Reading a Proline-Rich Helix and Its Neighboring Strand: A Minibinder Case Study

The site studied here poses a mixed chemical problem. A target helix offers a greasy, proline-rich face, but arginines interrupt it. Beside the helix runs a strand whose backbone can pair with a strand from a partner, and beyond that lies a loop with a small nonpolar patch. A binder must cover the greasy surface, respect the positive charge and keep its own strand in register.

The target is an aldolase/citrate lyase family protein from Kitasatospora purpeofusca, and the binder is a 90-residue minibinder. All structures and binding effects described below are computed predictions, not measurements, and whether any design really binds is unknown.

Target sequence: MRPARFAHEPAATGPGPRSGAGPGTRDSRPGAPTQVWALVESPRAILSPPGIVRTPGLAGVLFGAADYAVAAGCRITSRAMWYPRCQIVTAAAAAGIPAVDTPYFRLDDPDGLRQEALEAVELGFSGKVAVHPRQLPVIARAFTPGPGELEAARTVLAA

Starting binder sequence: MKLEIILSDDVLSTILVYSKKNNLVINLTKDGTYIVYEYDPDGDVTVYEFDDDELVDFLEDFEKDFLDDDDDDDDDFILYGVFNPEFLRR

Folding the sequences together gives this model.
Amino acid sequence: MRPARFAHEPAATGPGPRSGAGPGTRDSRPGAPTQVWALVESPRAILSPPGIVRTPGLAGVLFGAADYAVAAGCRITSRAMWYPRCQIVTAAAAAGIPAVDTPYFRLDDPDGLRQEALEAVELGFSGKVAVHPRQLPVIARAFTPGPGELEAARTVLAA
Amino acid sequence: MKLEIILSDDVLSTILVYSKKNNLVINLTKDGTYIVYEYDPDGDVTVYEFDDDELVDFLEDFEKDFLDDDDDDDDDFILYGVFNPEFLRR
């Protein structure tokens, strides 16, 4: 039913990232492979990430902090989300697939957004979902390679 | 519909915008500007170059056109994802 399939709890995945666009998947025709993303948004999923990330053909993993926080009974803060974010990034790295960070829900707080986006880069997320256009320049600048990363990439390409 | 993601050494990060109408690939470049590739459903491409404020204004207008369309389907959506370009090369 959704174009991008989430191989975990289906809970609040309504417009789920990647389903059309999230959901977007790729869908497809019979013959074209569909990219499947795992949406990790519950404490049960966080405690068992290897089962989710071992699904063959997974394109990536997305963290859903809002539903996670509801199920865990916690607030959506940097401190409270640090543990699930670390688990997701580690599990994704072990499976060789990208991890994408949850949206930042406080629209009038660009400093907090920048901080969370920089933390996502530091933890090893490959991307972050935004919920409003005003967030995009902040996130995009946070997800740029650092000077050393840019230099290392240039050296590899030149070789 | 598939997006053509255009990457080069000058791209620092990429924003993908999915919607039920047009999709966007937006590259932040080393010059601090955004090159926007807008794909219509037929695959035709319109290209723009924006700074931060122009990009936000463009996307807010993009959202308004989408939301004001009066489409009654519950499939209306816009999704924004920002990515390290190395992930997109996979």

In the starting model, binder residues V56, L59 and E63 on helix 1 cover target P133, while binder D52 forms a salt bridge with target R141 and binder E60 forms one with target R134. On binder strand 1, L12, S13 and I15 lie against target T144, A140, F143 and L136. Binder strand 5 pairs with the target strand through the backbones of Y80 and V82, opposite target A130 and K128. At the far end, binder F83 and F87 reach target V100, P98 and S126. The starting binder is the first current lead.

1. The first design carries one mutation, K30->A, in a binder loop. Predicted binding is essentially unchanged, and the current lead stays as it is. K30 sits near target R154, a pairing of like charges, and A30 makes no steady contact with the target. The repulsion probably costs little in this model, since removing it brings no gain.

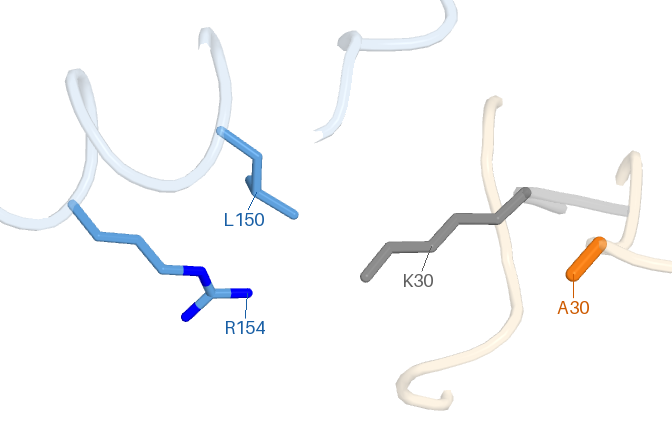
Close-up of K30->A near target L150 and R154, with the old side chain in gray, the new one in orange and target residues in blue. Only one of the repeated predictions is pictured each time, with dashes for its possible hydrogen bonds; some don't hold up in repeat predictions, and the text doesn't count them.

2. The second design makes the mutation L88->F, in the loop near the binder's C-terminus. Predicted binding is stronger, so F88 is carried forward in a new current lead. Neither the leucine nor the phenylalanine touches the target. The pose shifts, and binder K30 is no longer close to target R154, but the contacts do not really explain the gain.

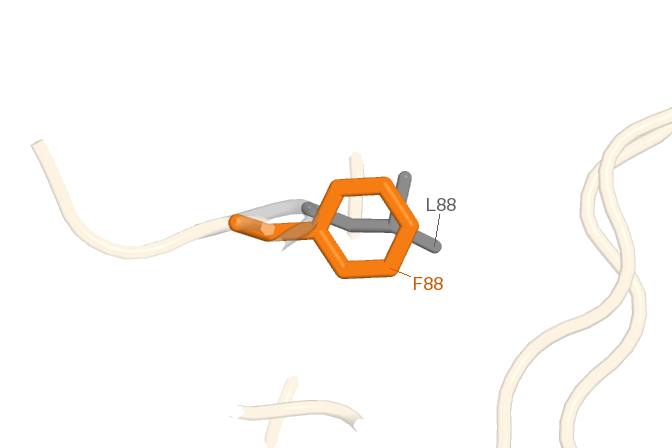
Close-up of L88->F, where no target residue is near enough to be drawn.

3. The third design combines L3->I in a loop, D52->R on helix 1 and L79->S on strand 5. Predicted binding is much weaker, and the current lead is kept. Before the change, L3 grazes target R29 and P30, D52 packs on target P137 and pairs with target R141, and L79 has no steady contact. The new model has no reliable placement, so its contacts cannot be read. R52 would set positive charge against R141, a likely problem, though the three mutations cannot be separated.

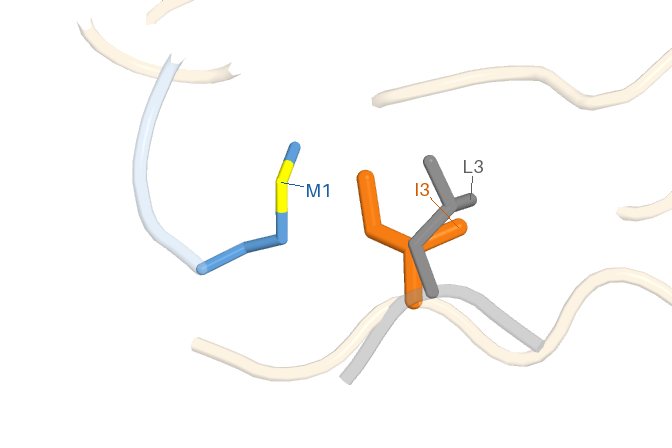
Close-up of L3->I, laid onto the earlier design's pose, with target M1 drawn.

4. The fourth design pairs M1->V, at the binder's N-terminus, with V82->W, on strand 5. Predicted binding is much weaker, and neither mutation is kept. M1 only brushes target P30, whereas V82 pairs backbone to backbone with target K128 and rests on target I139 and A140. Tryptophan is far larger than valine and may not fit there, but the pose is too uncertain to show it, and M1->V changes at the same time.

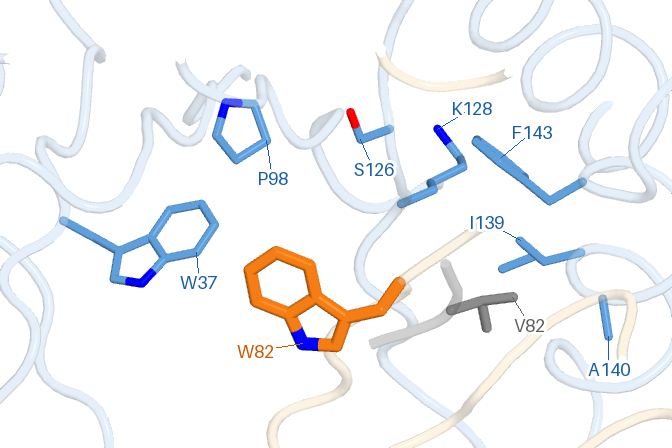
Close-up of V82->W, laid onto the earlier design's pose, with target W37, P98, S126, K128, I139, A140 and F143 drawn.

5. The fifth design makes L12->E on strand 1 and Y80->N on strand 5. Predicted binding is again much weaker, leaving the current lead in place. L12 lies against target T144, and Y80 covers target A130, P133 and L136 while its backbone pairs with A130. Both mutations put polar or charged groups where nonpolar ones had been, which probably suits this surface poorly. No dependable pose remains to say which matters more.

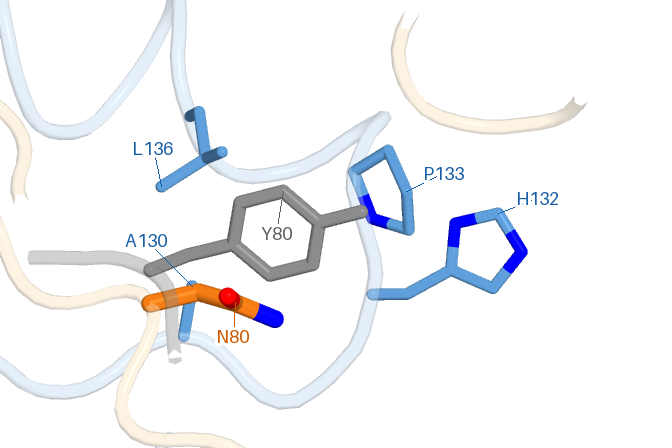
Close-up of Y80->N with target A130, H132, P133 and L136 drawn.

6. The sixth design combines E4->A and D9->I, both in loops near the N-terminus, with Y80->F on strand 5. Predicted binding is weaker, and the current lead stands. E4 has no target contact before or after. I9 gains packing on target A153 and L157, where D9 had only glancing contact. F80 keeps every listed contact of the tyrosine, including the backbone pairing with target A130. Binder E63 loses its packing on target P133, but the contacts as a whole leave the result unexplained.

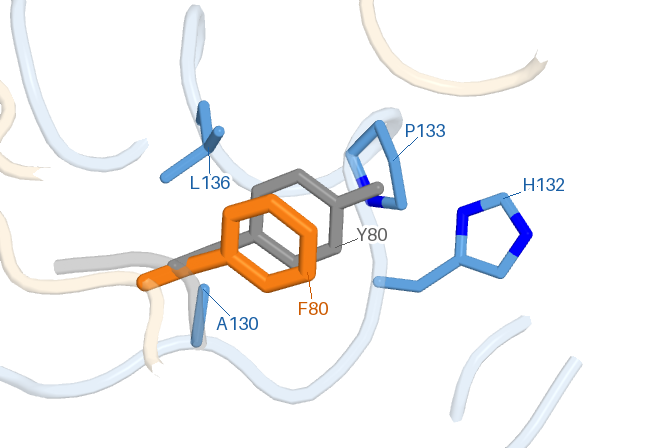
Close-up of Y80->F with target A130, H132, P133 and L136 drawn.

7. The seventh design has the single mutation S8->N, in a binder loop. Predicted binding does not noticeably change, and the mutation is not adopted. Neither side chain holds a steady contact with the target. Exchanging one small polar residue for another away from the contacts plausibly matters little.

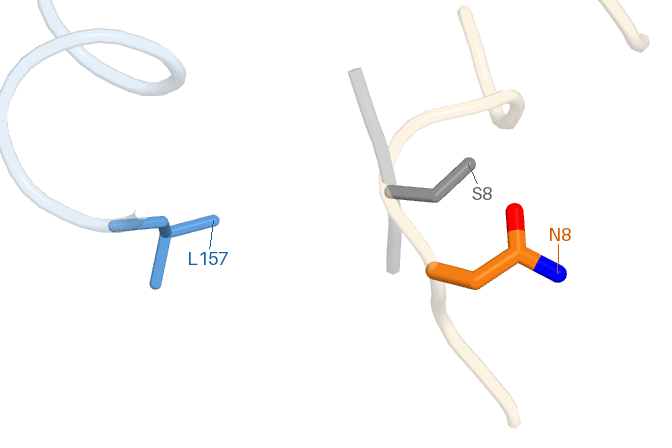
Close-up of S8->N with target L157 drawn.

8. The eighth design brings together L28->V on strand 2, E60->D on helix 1 and F87->Y in the C-terminal loop. Predicted binding is much weaker, so the current lead remains. L28 packs on target A140 and R141, but V28 only grazes A140. E60 loses its salt bridge with target R134 when shortened to D60, and Y87 keeps target P98 but not S126. The shorter side chains at 28 and 60 probably reach less well, though the shares of the loss cannot be assigned.

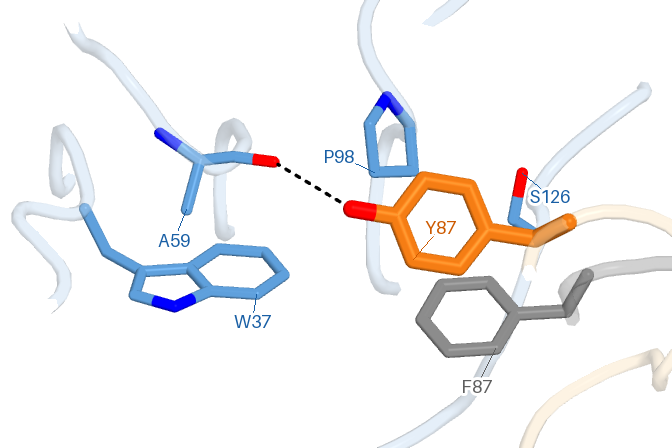
Close-up of F87->Y with target W37, A59, P98 and S126 drawn.

9. The ninth design joins S13->I on strand 1, Y34->I on strand 3 and L59->Y on helix 1. Predicted binding is much weaker, and none of the three is carried forward. S13 hydrogen-bonds to the backbone of target A140 and packs on A140 and F143, while Y34 covers target P137 and L59 covers target P133. All three mutations change side-chain size at the interface, which may disturb the fit. With no trustworthy pose, the cause stays open.

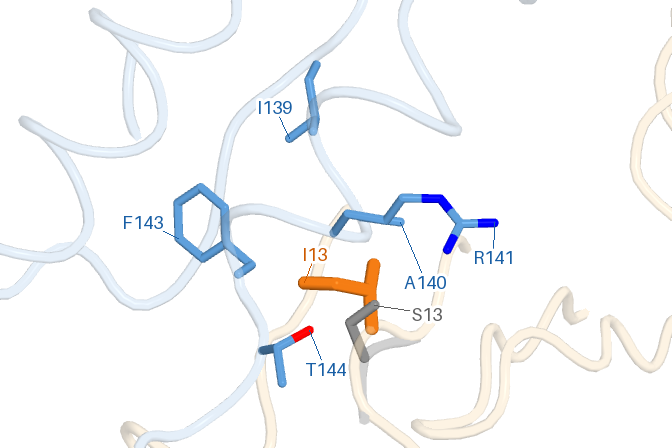
Close-up of S13->I, laid onto the earlier design's pose, with target I139, A140, R141, F143 and T144 drawn.

10. The tenth design makes K2->S in the N-terminal loop, S13->V on strand 1 and E86->S in the C-terminal loop. Predicted binding is about level with the current lead, which is retained. S2 keeps only slight contact with target P30, and S86 gives up E86's packing on target A153. V13 loses the hydrogen bond to target A140 but still packs on A140 and F143 and adds T144. Nonpolar packing may make up for the lost hydrogen bond, although three mutations act together.

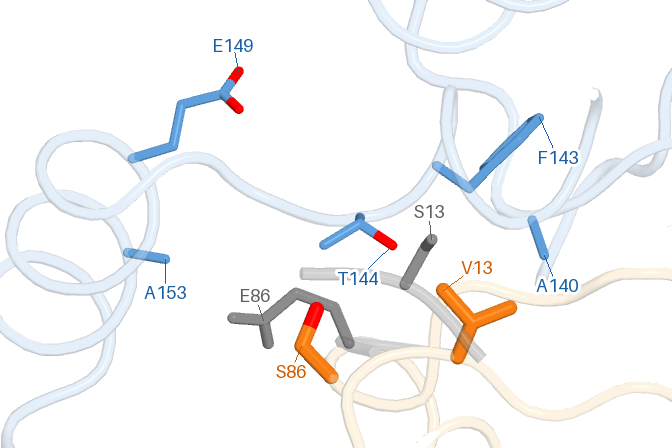
Close-up of S13->V and E86->S with target A140, F143, T144, E149 and A153 drawn.

11. The eleventh design tests F83->N alone, on strand 5. Predicted binding is weaker, and F83 stays in the current lead. The phenylalanine packs on target V100 and G127, while N83 has no steady contact. A polar amide is probably a poor replacement for an aromatic ring beside V100. The pose also shifts, costing binder E60 its salt bridge with target R134.

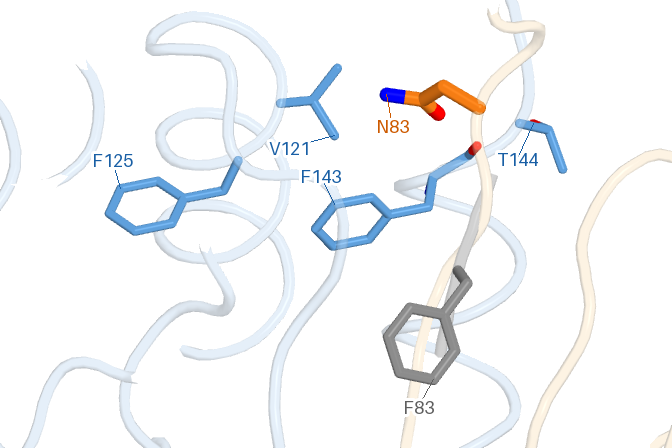
Close-up of F83->N, with the old binder laid onto the new pose and target V121, F125, F143 and T144 drawn.

12. The twelfth design changes L79->I, also on strand 5. Predicted binding holds steady, and the current lead is unaltered. Neither residue has a steady target contact, and the two are similar nonpolar side chains, so a small effect is unsurprising.

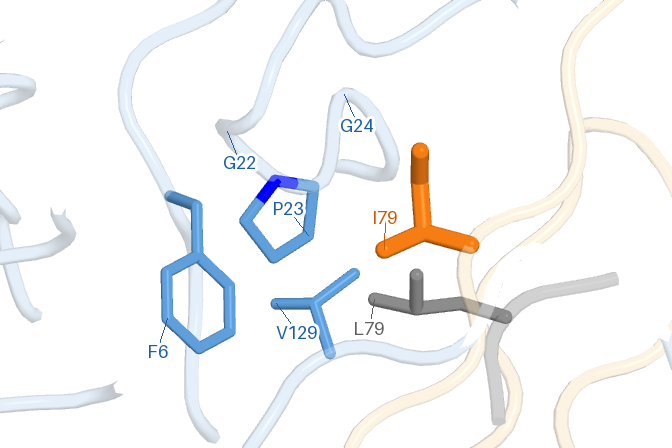
Close-up of L79->I with target F6, G22, P23, G24 and V129 drawn.

13. The thirteenth design pairs S13->V on strand 1 with F87->L in the C-terminal loop. Predicted binding is stronger, and both mutations join F88 in the new current lead. V13 trades the hydrogen bond to target A140 for packing on A140, F143 and T144, while L87 keeps the phenylalanine's contacts with target P98 and S126. Nonpolar side chains seem to suit both places, but the gain belongs to the pair.

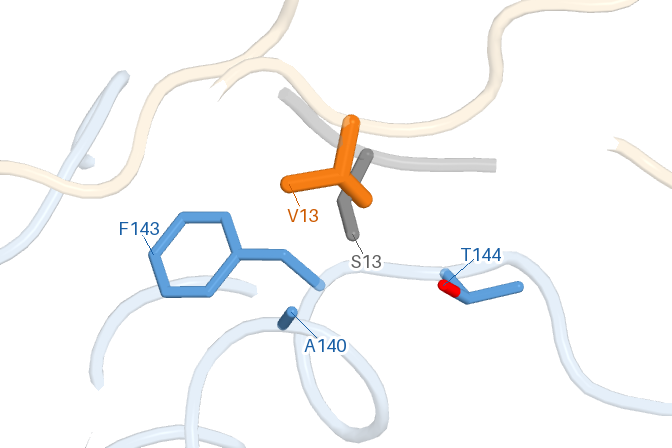
Close-up of S13->V with target A140, F143 and T144 drawn.

14. The fourteenth design combines E63->L on helix 1, F83->M on strand 5 and L87->Q in the C-terminal loop. Predicted binding is much weaker, and the current lead is unchanged. L63 only grazes target P133, which E63 had covered. M83 leaves target V100 but gains V121, S126 and F143, with a backbone pairing to S126. Q87 loses both P98 and S126, perhaps because a polar side chain suits that nonpolar patch less well. No single mutation can be blamed.

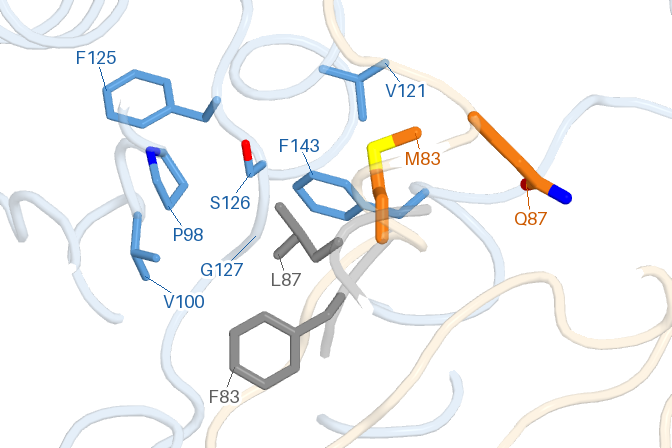
Close-up of F83->M and L87->Q with target P98, V100, V121, F125, S126, G127 and F143 drawn.

15. The fifteenth design makes M1->Q at the N-terminus, Y18->D on strand 1 and Y80->S on strand 5. Predicted binding is much weaker, and all three are dropped. M1 and Y18 have no steady target contact beforehand, whereas Y80 covers target A130, P133 and L136. Serine is too small to replace that aromatic cover, a likely contributor, but the pose is unreliable and the mutations are not separated.

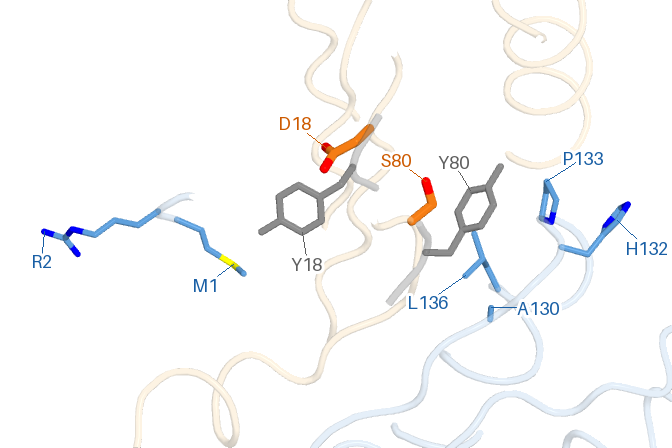
Close-up of Y80->S and Y18->D, laid onto the earlier design's pose, with target M1, R2, A130, H132, P133 and L136 drawn.

16. The sixteenth design has one mutation, N22->G, in a binder loop. Predicted binding is practically the same, and N22 stays. The site is clear of the target before and after, which fits the small effect. Binder Y80 also picks up packing on target H132 as the pose shifts, without a matching gain.

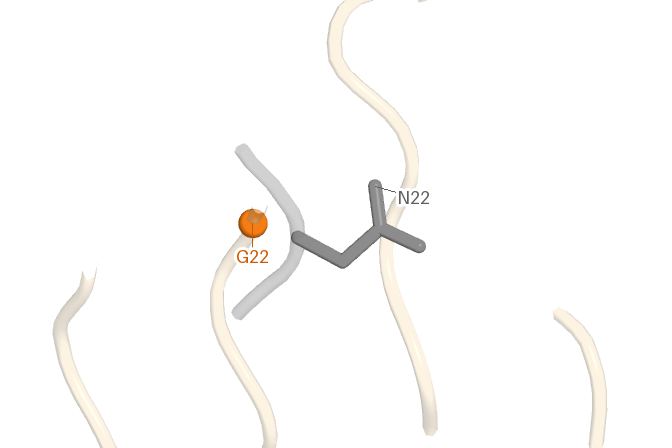
Close-up of N22->G, where no target residue is near enough to be drawn.

17. The seventeenth design combines I6->V in a loop with N23->D and L24->F on strand 2. Predicted binding is stronger, and all three mutations enter the lead. None of these positions touches the target, before or after. Elsewhere, binder Y80 gains target H132 and V13 loses T144, a mixed exchange that does not account for the improvement.

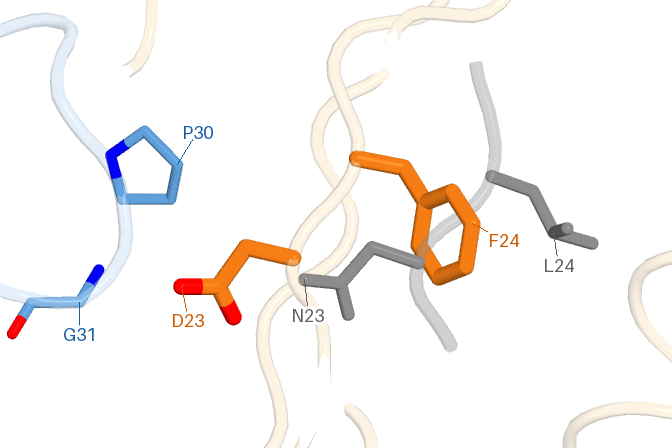
Close-up of N23->D and L24->F with target P30 and G31 drawn.

This last design is the overall best, with predicted binding much stronger than that of the starting binder. It carries I6->V, S13->V, N23->D, L24->F, F87->L and L88->F.

Final binder sequence: MKLEIVLSDDVLVTILVYSKKNDFVINLTKDGTYIVYEYDPDGDVTVYEFDDDELVDFLEDFEKDFLDDDDDDDDDFILYGVFNPELFRR

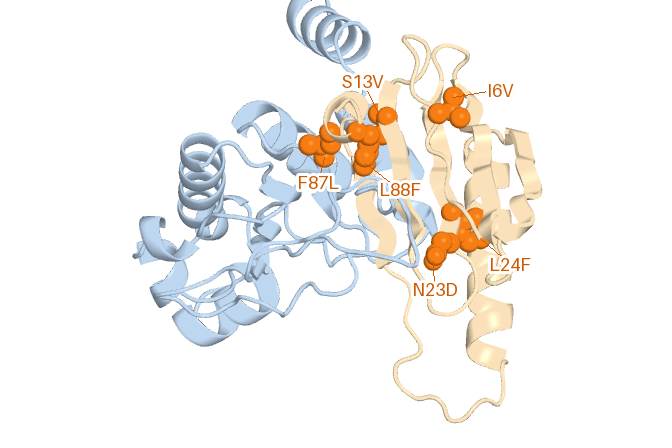
The whole final complex, with the target in pale blue, the binder in pale orange and the side chains that differ from the start shown as orange spheres.

What this target wants from a binder, as far as the predictions go, is a nonpolar surface with charge placed sparingly. On binder strand 5, they favor an aromatic residue at 80 over target P133 and L136: asparagine and serine appear only in much weaker designs, and phenylalanine in a weaker one, always alongside other mutations. F83 has the clearest support, because F83->N weakens predicted binding on its own. Valine at 82 is the safer choice, as tryptophan appears only in a much weaker pair.

At position 13, valine is tolerated in one combination and part of a gain in another, while isoleucine appears only in a much weaker group. At 87, leucine belongs to a stronger pair, and tyrosine and glutamine to much weaker groups. Leucine at 12 and 28 also looks worth keeping, though neither was tested alone.

On helix 1, the predictions favor acidic D52 facing target R141, and advise against arginine there. E60 and E63 are best left alone, even though the final model lacks the salt bridge from E60 to target R134. Binder I15, V56, G32 and N84 also make contacts in the final model but were never varied, so their importance is untested.

Away from the contacts, K30->A, S8->N, L79->I and N22->G each change little, yet L88->F helps without touching the target. Distant positions can therefore matter in these predictions, for reasons the contacts do not reveal.